The surface covered by this nanobody, on a DUF6876 domain-containing protein from Aetokonthos hydrillicola, combined a leucine-bearing helix, strands rich in glutamate and loops carrying aromatic side chains.

Target sequence: MSGAQEKKLKGMKMKLSDKASNLLLELRNFTGSETLFYIPPFKTFNYTEGVRYLAQEAGAYWLIQLIAGFQKDKRLKAKWEILLDFQLWKLTVNEDKTAVLCCEDGNYNVILSHKIEYTNFPLSEIELFCENQVLLLPTEH

Starting nanobody: QVQLQESGGGLVQAGGSLRLSCAASGSISRFYEMGWYRQAPGKQREFVAISLGKDTVEAGSVKGRFTISRDNAKNTVYLQMNSLEPEDTAVYYCNVKERFRDYWGQGTQVTVSA

Modelled complex:
Amino acid sequence: MSGAQEKKLKGMKMKLSDKASNLLLELRNFTGSETLFYIPPFKTFNYTEGVRYLAQEAGAYWLIQLIAGFQKDKRLKAKWEILLDFQLWKLTVNEDKTAVLCCEDGNYNVILSHKIEYTNFPLSEIELFCENQVLLLPTEH
Amino acid sequence: QVQLQESGGGLVQAGGSLRLSCAASGSISRFYEMGWYRQAPGKQREFVAISLGKDTVEAGSVKGRFTISRDNAKNTVYLQMNSLEPEDTAVYYCNVKERFRDYWGQGTQVTVSA
């Protein structure tokens, strides 16, 4: 009774705008990670505690999966020596709930841009770093 | 390189209002996070408010009284401070974070008299 009912009540109490404000505040607390997580089927791609928190609270495991899949993309592989060391991934959510996921190198060059037809991701923007196939928050760097 | 210019500080009576501005100049590079922090004498610098894209959050101690906003066309972030209390007296710092770079303004003094 209490566990399932508690989860339902928490879901009903949290609105999207409150979720965004809470995420902004809580993400600042992640300044490093002791544990790395992987997301099947990608055995060599990991993410940090902060990225896991983001995925859990934003319903955004799909974002981790999408970035992990792009690690094999020919556009990244064409510059892999520098992109293995550092990638910047930026998600921008438009007012109509479409979004763009963009990968840049460390020199502000766009490597790829991928359109997303719909997302309820609660933030209007988020940037993530990927270093040696570990996805992390900028604050964890 | 990014240079930050703060304005709007000063002396105000309790219950009054001030609006701080911070204009960022230099590179046309994107600013990921802009924010305000404050430091009272003998205390550590503390978070006041941040803006990330269109999203904002203010610290609990100032929520409802302070509002952060930004104008991306002007690369400017604002802090509207209402219902000021003597405990808000501090040097207020503008902050901009872009990738690995962390830029700070020189600070502007806000003094709230009883």

All structures and binding effects here were computed, and none was measured. Residues are numbered sequentially along each chain, not by an antibody scheme. Every step mutated the binder, starting from the best design so far.

The first step made L52F and V57I in CDR2, where L52 touched target L24, and V57 touched target S21 and L24. The variant was predicted to be neither stronger nor weaker, and was set aside. F52 still met L24 and I57 also reached target L25, so the helix seemed to accept extra hydrophobic bulk without rewarding it.

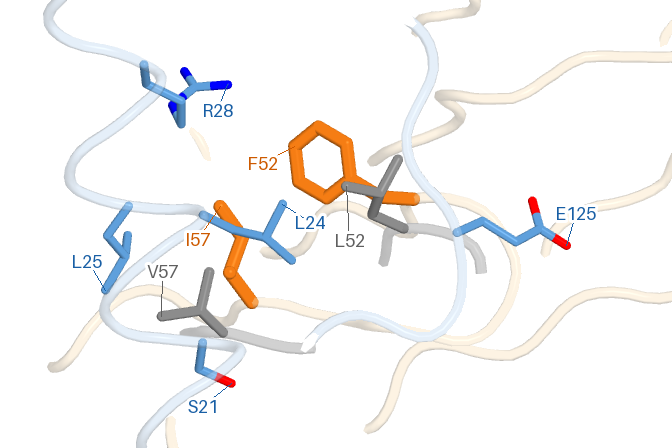
V57I and L52F are shown by target S21, L24 and L25, with old side chains gray, new ones orange and target residues blue. Dashes in these pictures mark polar contacts in a single prediction; the text follows the consensus of the predictions, so the two can differ.

Next came R30S, K54T and K97E. R30 had formed a salt bridge with target E104 and K54 with target E95, while K97 had no steady partner. According to the prediction, the variant bound far worse. It could not be placed reliably on the target. Removing positive charges and adding a negative one plausibly suited this acidic surface poorly.

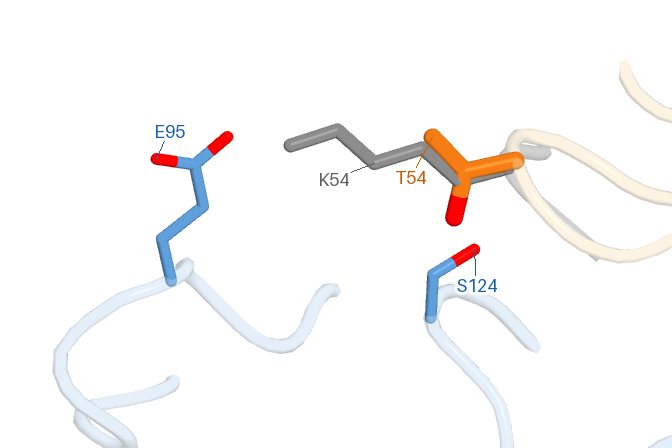
K54T is shown by target E95 and S124, with the variant laid onto the earlier design's pose.

Y32K and F100M replaced two rings: Y32 lay against target I126 and E127, and F100 against target F86, F129 and H141. In the model, the pair appeared to compromise binding severely. M100 kept the same partners, but K32 left I126 and sat beside target K90, suggesting a cost from lost packing and neighboring positive charges.

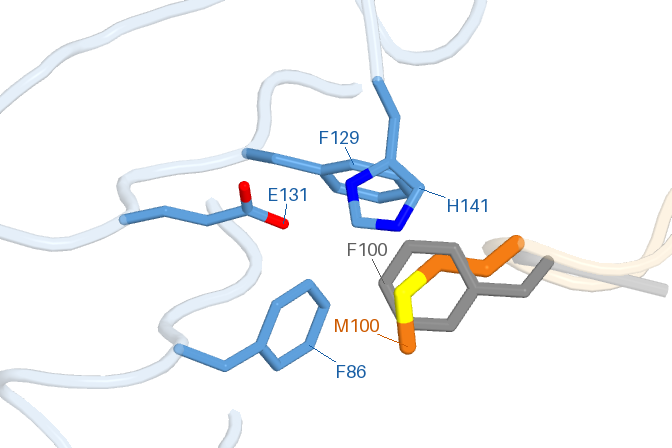
F100M is shown with target F86, F129 and H141.

L52V and F100L trimmed the side chains facing target L24 and the target's F86, F129 and H141 cluster. Introducing them gave much tighter predicted binding, and both were carried forward. Each kept its partners, and binder R30 gained a salt bridge with target E125. Compact hydrophobic groups may have fitted better, though neither mutation could be credited alone.

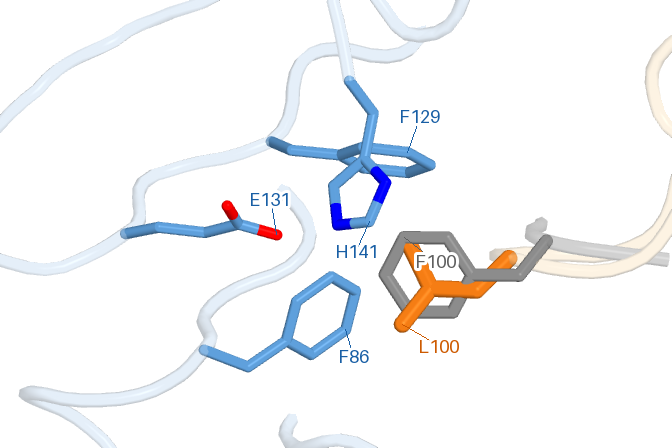
F100L is shown with target F86, F129 and H141.

V57N and L100S put polar groups where V57 now touched target S21, L24 and L25, and L100 the aromatic cluster. The modelled variant performed far worse than the best design so far. N57 hydrogen-bonded to S21 but left both leucines, and S100 retained only H141. Serine was probably too small and polar to cover the target's phenylalanines.

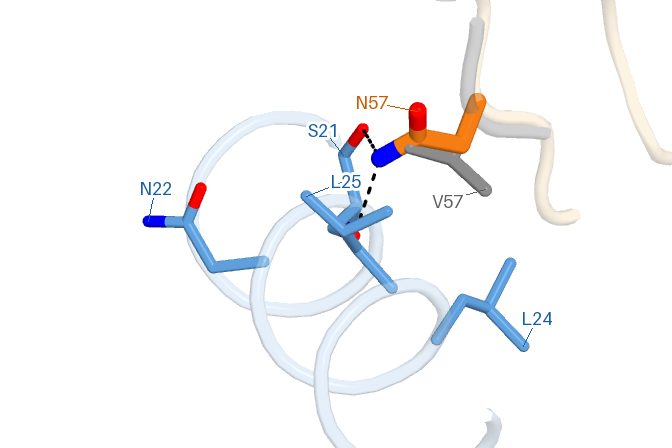
V57N is shown beside target S21, L24 and L25.

V52A shortened the contact with target L24, while R99K changed an arginine that lay on target L88 and Y108, paired with E104 and hydrogen-bonded to the D105 backbone. The nanobody became a far weaker binder in the prediction. A52 hardly reached the target, and K99 held only Y108 and the G106 backbone. Either loss could have mattered.

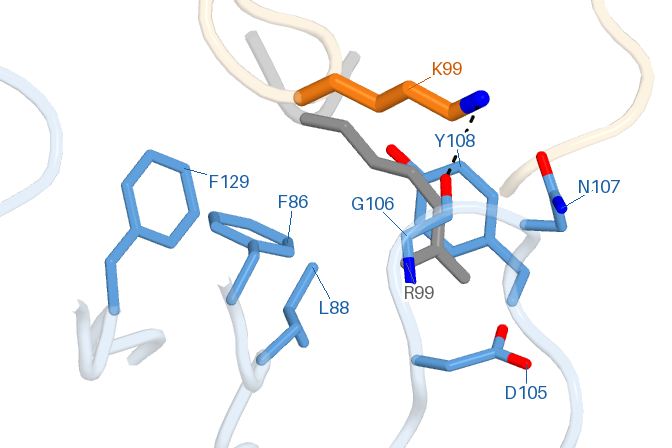
R99K is shown among target L88, D105, G106 and Y108.

R30G and R99Y replaced the arginines paired with target E125 and E104, respectively. This variant was computed to be the weaker binder. G30 made no steady contact, whereas Y99 kept L88 and Y108 and hydrogen-bonded to E104. The loss of both salt bridges may have outweighed what tyrosine offered.

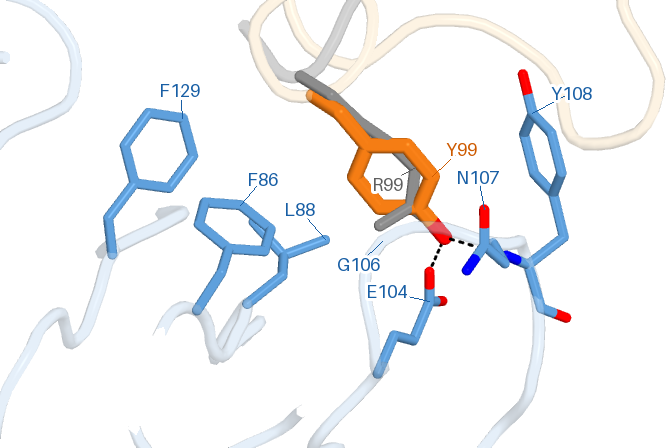
R99Y is shown among target L88, E104, G106 and Y108.

The following step combined K54R, V57A and R101N. K54 had engaged target E95 and S124, V57 had rested on the helix, and R101 had no steady contact. The variant was predicted to bind better and became the best design so far. R54 kept the lysine's interactions, lay along E95 and added a hydrogen bond to the target V93 backbone. A57 still met the helix, and N101 remained free. Arginine's broader hydrogen-bonding group was a plausible cause, though it was not tested alone.

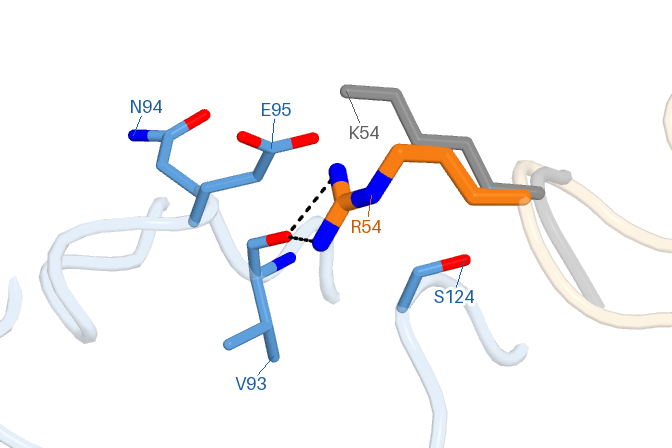
K54R is shown with target V93, E95 and S124.

V52A, E98D and R99G came next. V52 had touched target L24 and E125, E98 had hydrogen-bonded to target Y108, and R99 had covered the patch around target E104. The mutations appeared to compromise modelled binding. D98 kept its hydrogen bond, but A52 and G99 only grazed the target. Lost packing was a likely cost, even though binder R30 took over the E104 salt bridge.

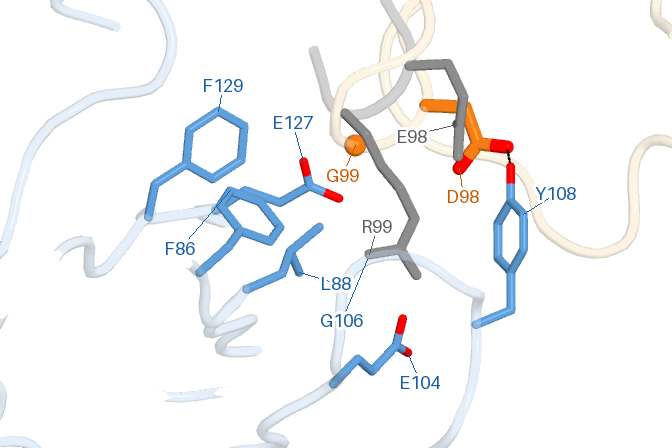
R99G and E98D are shown near target L88, E104 and Y108.

Y32H, I50W and E98Y altered residues that touched the target's E125 to E127 strand, R28 and Y108, respectively. Together they gave much looser predicted binding. H32 stayed on the strand and W50 added target L24, but Y98 lost contact, and binder R99 released target E104 and D105. The bulky new rings may have disturbed the fit.

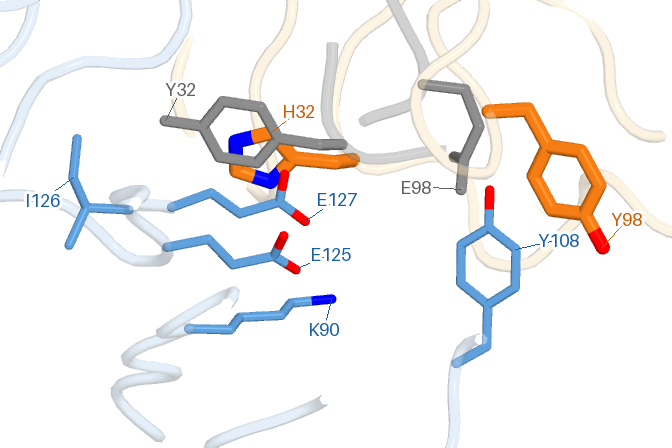
Y32H and E98Y are shown with target Y108, E125, I126 and E127.

V52T and R54Y changed the valine on target L24 and E125 and the arginine holding target V93, E95 and S124. In the calculation, this variant performed far worse. The more polar T52 scarcely met L24, and Y54 kept only S124. Tyrosine could not replace the salt bridge, which probably contributed.

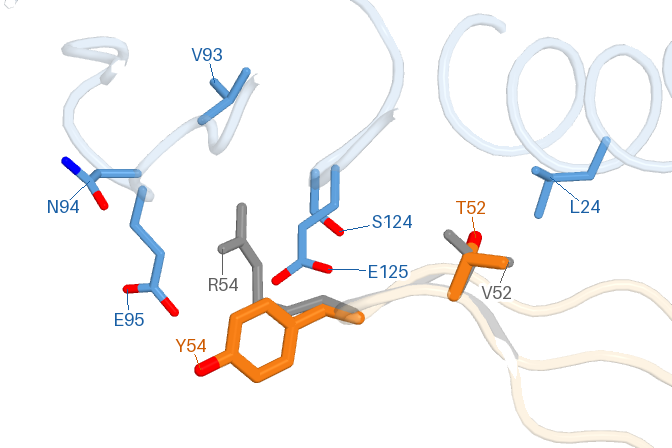
R54Y and V52T are shown with target L24, V93, E95 and S124.

Y32H was then paired with A57G, changing the ring on the target strand and the methyl group on target S21, L24 and L25. The nanobody became neither tighter nor weaker in the prediction, and neither mutation was kept. H32 preserved the strand packing and hydrogen-bonded to target E125, while G57 only brushed the helix. This tolerance pointed to I50W or E98Y as the trouble in the earlier histidine variant.

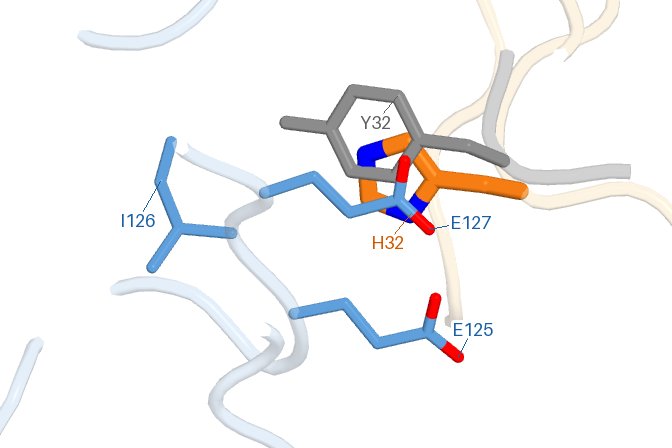
Y32H is shown against target E125, I126 and E127.

E58Y, R99G and D102E followed. E58 had skimmed target L25, R99 had engaged target L88, E104, D105 and Y108, and D102 had no steady partner. The variant was predicted to be about as strong as the best design so far, which stayed in place. Y58 and E102 remained peripheral, and the G99 backbone hydrogen-bonded to target E127. Salt bridges from binder R30 to target E104 and binder E33 to target R28 may have compensated. R99 thus seemed replaceable in some settings, casting more suspicion on V52A in the earlier steps.

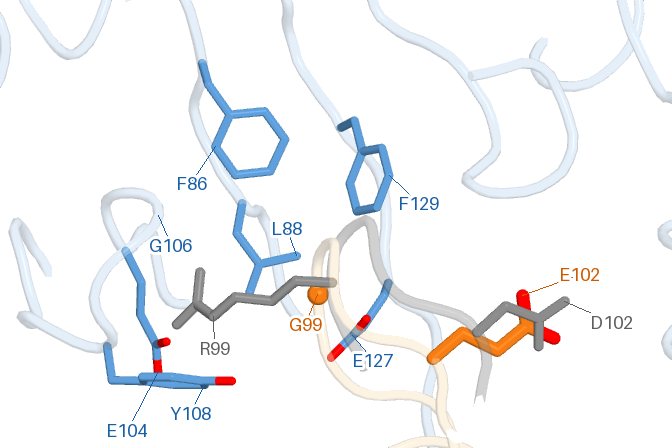
R99G and D102E are shown with target L88, E104, Y108 and E127.

Y32Q, G53A and R54M changed the ring on the target strand, a glycine just reaching target S124 and E125, and the arginine paired with target E95. According to the prediction, the variant bound far worse. A53 gained packing against E125, but Q32 retained only target E127 and M54 only S124. Losing both the ring and the charge probably outweighed that gain.

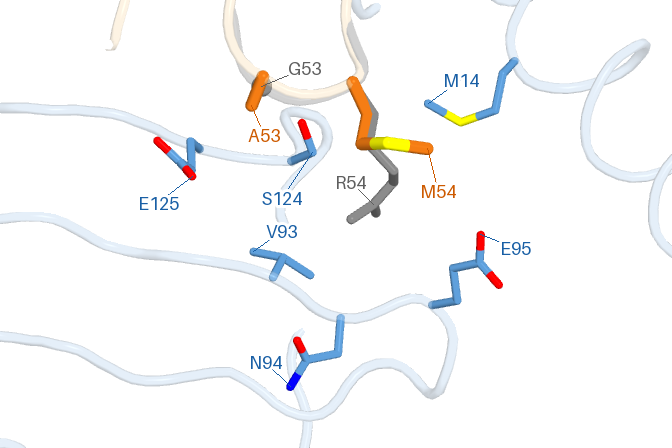
R54M and G53A are shown with target V93, E95, S124 and E125.

Y32K and R99K placed lysines where tyrosine had covered the target strand and arginine the E104 patch. They appeared to weaken computed binding. K99 kept target L88, Y108 and the E104 salt bridge but lost D105, while K32 touched only target E127. This again suggested that a flat ring covered the strand better than a flexible chain.

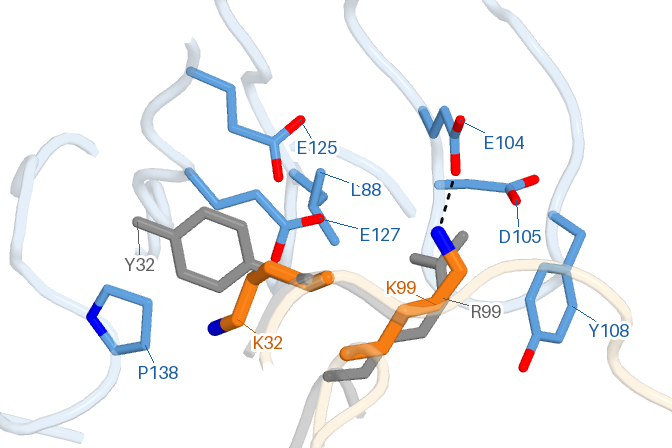
R99K and Y32K are shown with target L88, E104, Y108 and E127.

R54P and T56I replaced the arginine at target V93, E95 and S124 and a threonine whose backbone hydrogen-bonded to target S21. Introducing them gave looser predicted binding. I56 kept that backbone bond, whereas P54 merely rested on S124. Proline lacks both a charge and a backbone NH, making it the likelier cause.

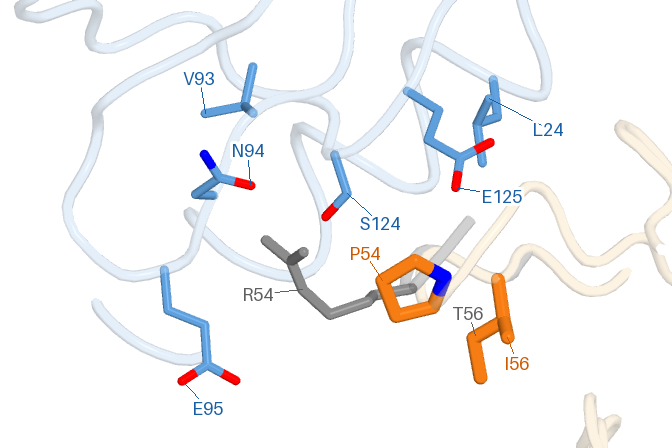
R54P and T56I are shown with target L24, V93, E95 and S124.

The best design overall carried L52V, K54R, V57A, F100L and R101N. It was predicted to bind far better than the starting nanobody, with a confidently modelled interface.

Final nanobody: QVQLQESGGGLVQAGGSLRLSCAASGSISRFYEMGWYRQAPGKQREFVAISVGRDTAEAGSVKGRFTISRDNAKNTVYLQMNSLEPEDTAVYYCNVKERLNDYWGQGTQVTVSA

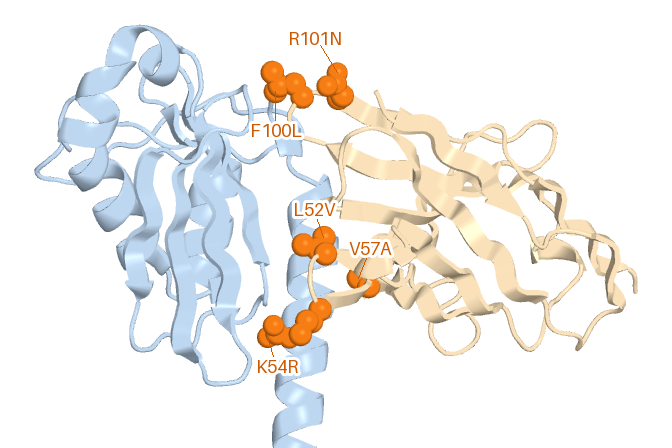
The whole complex is shown with the target pale blue, the binder pale orange and the side chains that differ from the start as orange spheres.

The predictions favored a binder with compact hydrophobic side chains at two sites: valine at 52 against target L24, and leucine at 100 against target F86, F129 and H141. They also favored a positive charge at binder position 54, preferably arginine, facing target E95, and a ring at 32, tyrosine or histidine, along target E125 to E127. Alanine sufficed at binder position 57, while binder Y37, F47 and I50 covered target R28 and binder D55 held target S124. Binder R30 and R99 met the target's glutamates, although R99 could be spared in one combination.

Because mutations always came in groups, the things to avoid remained inferences. The predictions disfavored variants with alanine or threonine at binder position 52, serine at 100, an uncharged residue at 54, a flexible chain at 32, large rings at 50 and 98 together, or several positive charges removed at once.